Mutating a minibinder against the lipoprotein Blc

The target was the bacterial outer membrane lipoprotein Blc.

Target sequence: MRLRYWLTRATALLGVFLLNGCTQVPEGVTPVSPFQLQSYLGRWYEVARLDHSFEKGLTEVTATYSRREDGGVKVINRGWNNEKNKWKEAIGKAYFLGSENVGSLKVSFFGPFYGGYHIAKLDSDYQMALIVGPSKDYAWILSRQKHPTQTQCDVYFKAAQQLGINQEQWIQVQPCR

Starting binder sequence: DDDDEEEQLEFIIEYLIMIITALRAMRRSGKYSPEEIIEAAEEMLESFPEQFEHFLKQQEEENQ

All the structures and outcomes described here were computed, and none was measured in an assay.

The first step, E10->D/Q51->N/E62->Y, placed the binder below the starting design in predicted affinity. Originally, binder E10 lay against target L3, Q51 hydrogen-bonded to the backbone of target I91, and E62 formed a salt bridge with target K86. The variant could not be placed reliably on Blc. Shortening two side chains and removing the charge of a third may have cost those contacts. The starting design remained the running best.

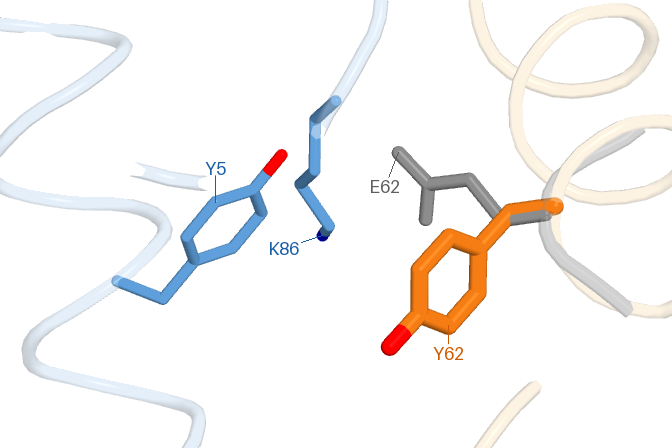
E62->Y near target Y5 and K86, laid onto the earlier pose, with the old side chain gray, the new one orange and target residues blue. These views use one predicted model apiece and draw its polar contacts as dashes; the description keeps to bonds found in a majority of the models.

Carrying E14->G/M18->K, both in the first helix, the binder was predicted to bind more strongly than the running best. E14 had rested on target L7, whereas glycine found no steady partner. K18 stayed against target F110 as methionine had, plausibly because lysine also has a long hydrocarbon stem. Binder E7 lost its salt bridge to target R2. These contacts do not explain the gain, but both mutations were carried forward.

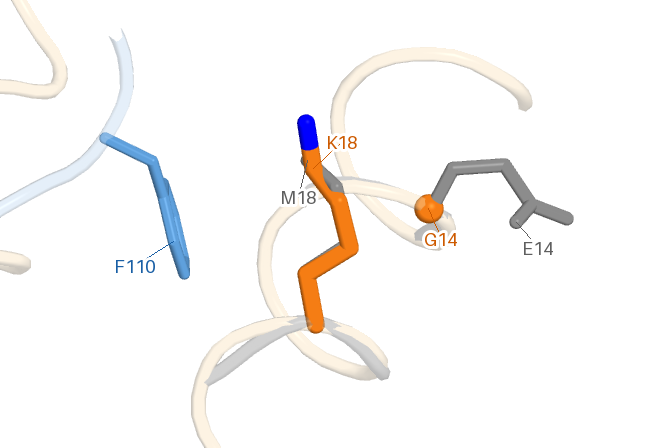
M18->K and E14->G with target F110, the old binder laid onto the new pose.

Next came E50->Q/Q51->F/Q58->R, in the second helix. Relative to the running best, modelled affinity was sharply lowered. Binder E50 had paired with target R68, while Q51 and Q58 had hydrogen-bonded to the backbone of target I91 and W87. No dependable pose emerged, and the variant was dropped. Glutamine cannot form a salt bridge, phenylalanine lacks a hydrogen-bonding group, and arginine brings positive charge toward strands already rich in it, so any of them could have contributed.

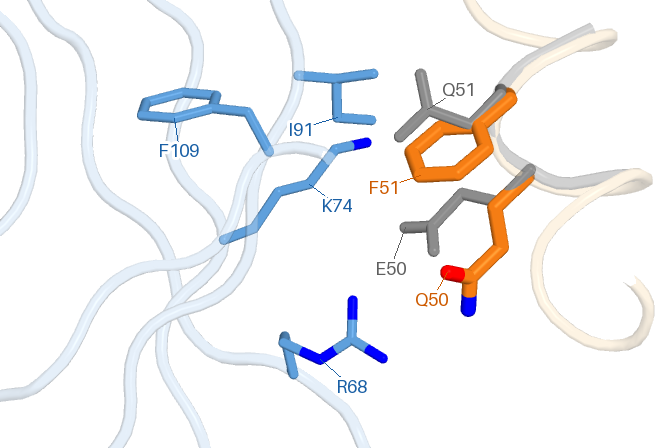
E50->Q and Q51->F laid onto the earlier pose, with target R68, K74, I91 and F109.

The variant Y15->N/E36->A gave a large predicted loss of affinity and was discarded. Binder Y15 had leaned on target F110, while E36 had no steady contact. The variant's placement was uncertain, but trading an aromatic ring for a small amide beside a hydrophobic loop seems the likelier cause.

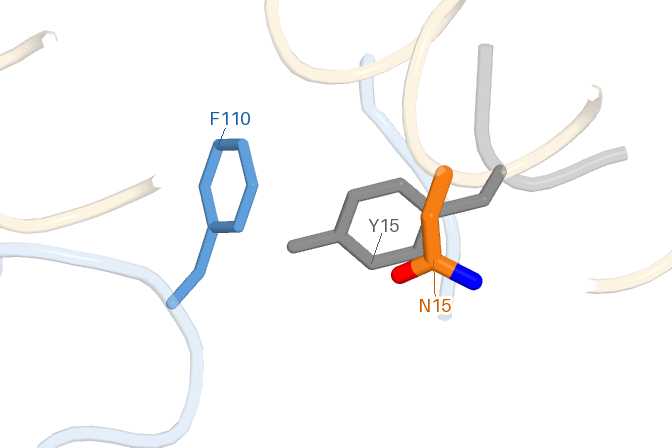
Y15->N beside target F110.

Prediction put E43->D/M44->L/Q51->Y far below the running best, which stood. Binder E43 had bridged to target K93 while lying along target G111 and P112, and M44 had nestled against target F110 and F113. With no trustworthy new pose, the reasons are inferences: aspartate has less reach, branched leucine is less adaptable than methionine, and tyrosine may not reproduce the bond from binder Q51 to the target backbone.

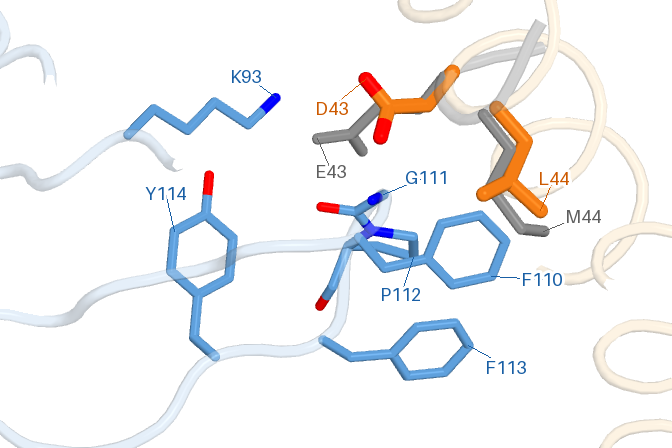
E43->D and M44->L laid onto the earlier pose, with target K93 and F110 through Y114.

With A22->V/E43->H, the binder was expected to be much weaker than the running best, and neither mutation was kept. The small binder residue A22 had sat against target F113, where valine might crowd the ring. Histidine, being mostly neutral, would be a poor substitute for glutamate opposite target K93. The variant had no reliable placement against which to check either idea.

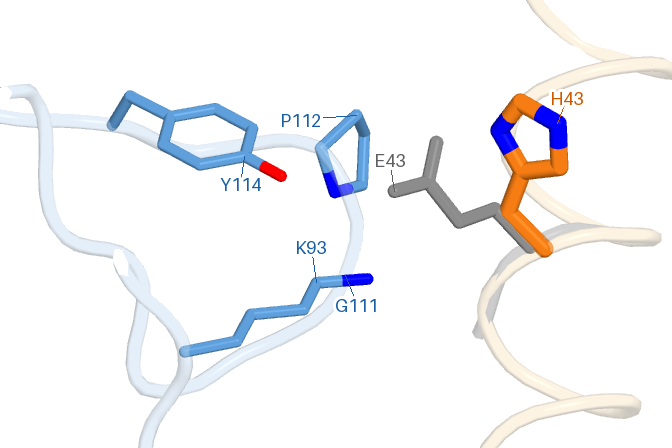
E43->H laid onto the earlier pose, with target K93, G111, P112 and Y114.

The next step was A40->Y/E61->Y. Computed affinity fell far below that of the running best, so the pair was set aside. Binder A40 had touched target P112, and E61 had formed a salt bridge with target R78, despite lying near the like-charged target E89. The new contacts were uncertain, but one tyrosine may have been too bulky beside the proline, and the other gave up a charge pair.

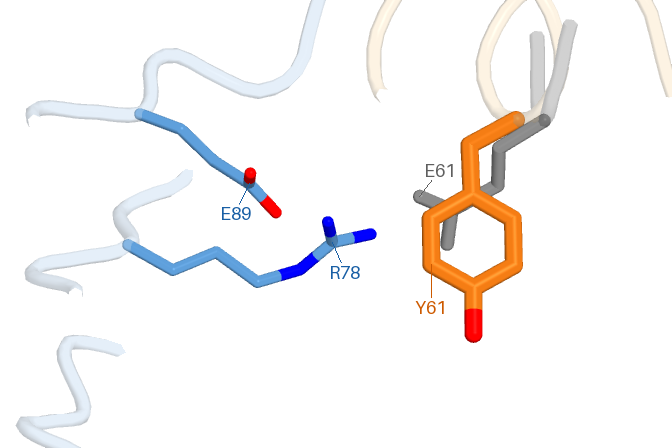
E61->Y laid onto the earlier pose, with target R78 and E89.

M26->S/Q51->R led to a steep predicted loss and was also left behind. Serine offers little of the nonpolar surface that binder M26 had presented to target F113, and arginine may suit the backbone of target I91 less well than glutamine did. Again no pose was convincing. Every replacement of binder Q51 so far had fared poorly, though always alongside other mutations.

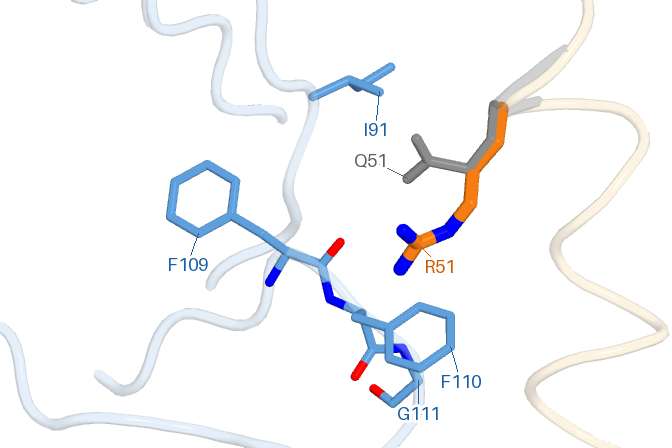
Q51->R laid onto the earlier pose, with target I91, F109, F110 and G111.

Modelling placed Q58->V/E62->N, near the end of the second helix, far above the running best. Binder Q58 had hydrogen-bonded to the backbone of target W87 and touched target E89, while E62 had only grazed target K86 and W87. Now V58 lay against target W87 and E89, and N62 took over the backbone bond while settling against target K86 and W87. Elsewhere, binder I19 reached target F110, and binder E50 lost its bridge to target R68. The pair probably helped by adding nonpolar contact with the tryptophan while preserving a hydrogen bond. Both mutations were carried forward.

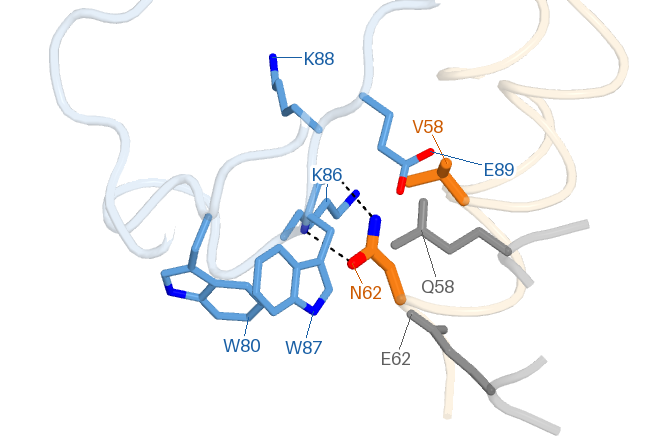
Q58->V and E62->N with target W80 and K86 through E89.

Carrying K18->M/S29->D, the binder was predicted to bind about as well as the running best, which was retained. The restored methionine kept the contact with target F110 and added target A10 and L13, and binder E10 gained a backbone hydrogen bond with target W6. Binder position 29 had no steady partner before or after. Extra contacts near the target's N-terminus thus brought no evident net benefit.

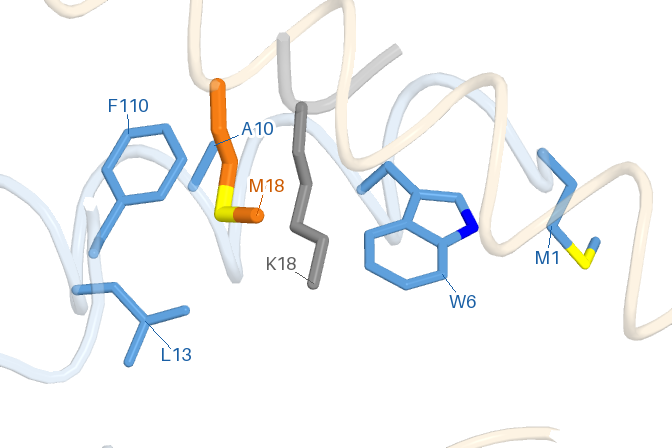
K18->M with target M1, W6, A10, L13 and F110.

Then came M26->L/M44->F/E50->V. Predicted affinity was essentially unchanged, and the running best stayed. In a shifted pose, binder L26 still met target F113, F44 spread across target F110 through F113, and A22 gained contact with target F110. Binder E50 had only brushed target K74 and I91, and valine brushed just the latter. The target loop apparently accepted other hydrophobic side chains, although gains and losses could have cancelled.

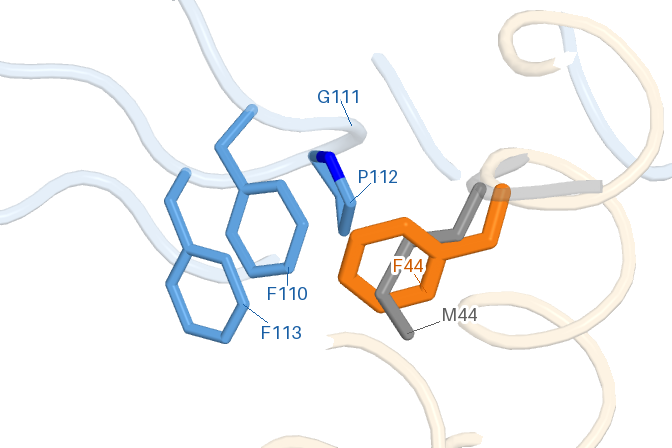
M44->F with target F110 through F113, the old binder laid onto the new pose.

The variant I17->T/S47->D/K57->R gave a predicted gain in affinity and became the running best. Binder I17 had touched target L3 and L7, but threonine made no lasting contact. Binder S47 and K57 had both lacked steady partners. As the pose shifted, D47 formed a salt bridge with target K93, and binder E50 formed another with target K74. These pairs may have outweighed the repulsion of binder R57, now close to target K74, though no mutation was tested alone.

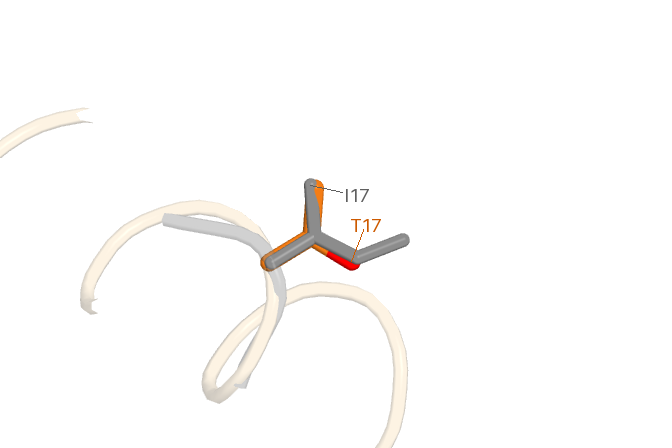
I17->T, the old binder laid onto the new pose, with no target residue near enough to draw.

Prediction placed E42->I/H54->A level with the running best, and it was not adopted. Binder position 42 had no steady contact either way. Binder H54 had lain against target I76, E89 and I91 and hydrogen-bonded to that glutamate, whereas alanine retained only target I91. A shift in pose may have compensated: binder R57 left target K74 to pair with target E89, while binder E50 and E61 came against target I91 and W87, respectively.

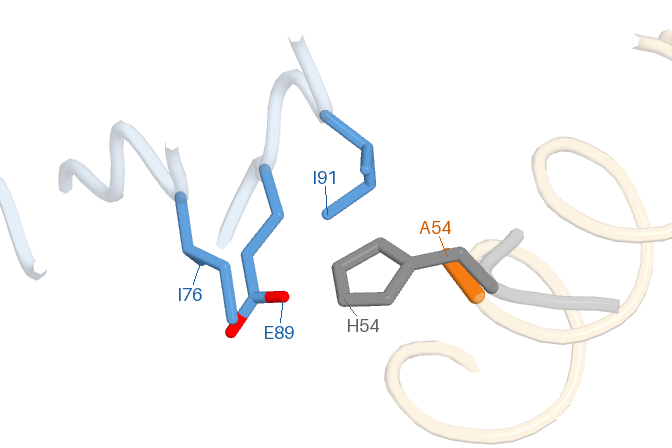
H54->A with target I76, E89 and I91.

With E50->T/Q51->N, the binder was expected to be weaker than the running best, and the pair was dropped. Binder E50's salt bridge to target K74 and Q51's bond to the backbone of target I91 both disappeared. The pose moved, and the shorter replacements only skimmed target I91. Losing charge and reach probably cost more than was recovered by binder R57 moving away from target K74.

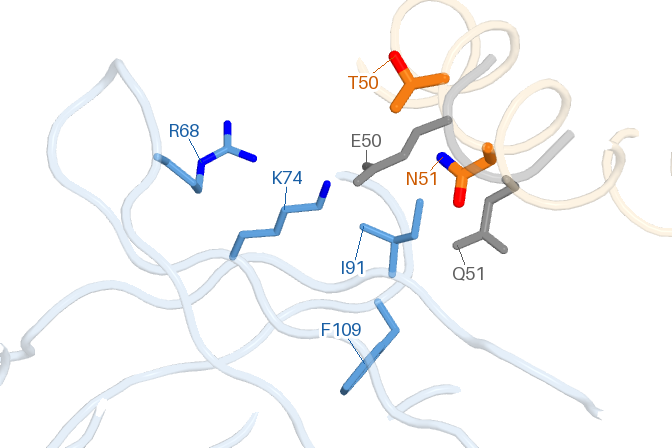
E50->T and Q51->N with target R68, K74, I91 and F109.

The following step was E7->Q/N62->V. Modelled affinity was greatly lowered, leaving the running best in place. Binder E7 had by now been paired with target K86, and N62 had held target K86 and W87. Neither replacement made a steady contact, consistent with glutamine lacking the charge and valine lacking the amide. In the altered pose, binder V58 also lost target W87. New bonds from binder D47 to the backbone of target G111 and from binder E50 to target R68 evidently did not make up for this.

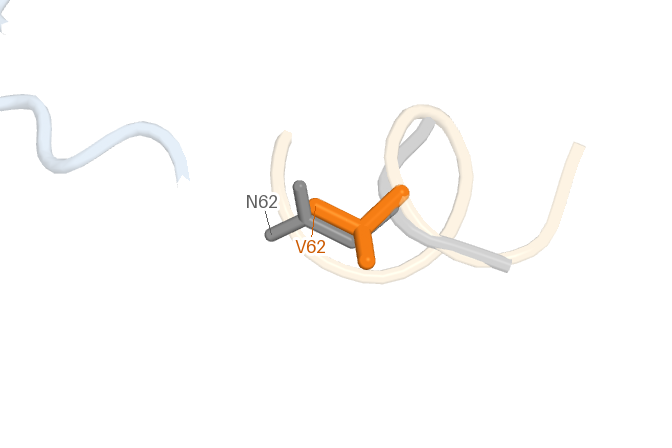
N62->V, the old binder laid onto the new pose, with no target residue near enough to draw.

Y15->W/N62->E produced a large predicted loss and was not kept. Binder W15 still touched target F110. E62 kept a hydrogen bond to the backbone of target W87 but no longer nestled against it or target K86. As in the previous step, the pose shifted, binder V58 lost target W87, and binder D47 and E50 bonded to target G111 and R68. This suggests that a close fit around the target tryptophan mattered beyond the hydrogen bond, although the larger ring at binder position 15 may share the blame.

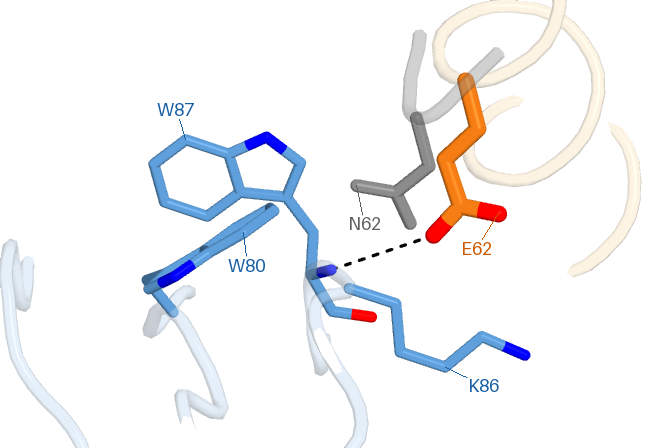
N62->E with target W80, K86 and W87.

The best design overall carried E14->G/I17->T/M18->K/S47->D/K57->R/Q58->V/E62->N. Its interface was modelled with confidence, and its predicted binding was far better than that of the start.

Final binder sequence: DDDDEEEQLEFIIGYLTKIITALRAMRRSGKYSPEEIIEAAEEMLEDFPEQFEHFLRVQEENNQ

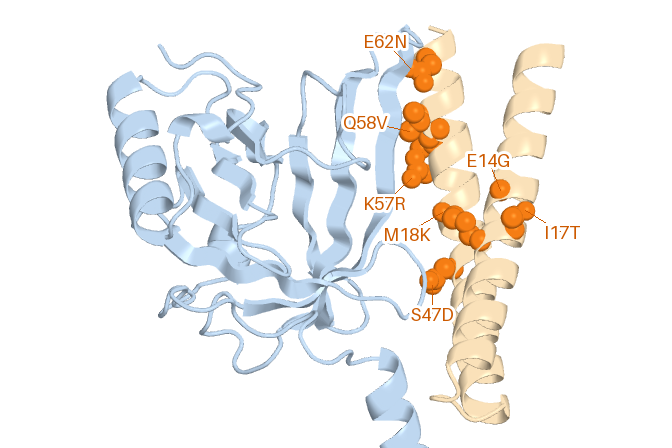
The whole final complex, with the target pale blue, the binder pale orange and side chains that differ from the start as orange spheres.

The predictions favor a binder that covers the target loop from F110 to F113 with nonpolar surface. Binder Y15, K18 and I19 met target F110, A22 and M26 met target F113, and M44 met both. Methionine at binder position 18, leucine at 26 and phenylalanine at 44 were tolerated. Small polar residues at 15 or 26, added bulk at 22 or 40, tryptophan at 15 and leucine at 44 appeared only in losing combinations.

Along the target strands, the predictions favor acidic side chains facing basic ones: binder E43 and D47 at target K93, E50 at target K74, E61 at target R78 and E7 at target K86. They also favor amides that reach the backbone, binder Q51 at target I91 and N62 at target W87, with a compact hydrophobic V58 beside that tryptophan. Binder H54 appeared replaceable. Because mutations always came in groups, each preference is an inference, but the most consistent advice is to avoid replacing binder E43, Q51 or N62.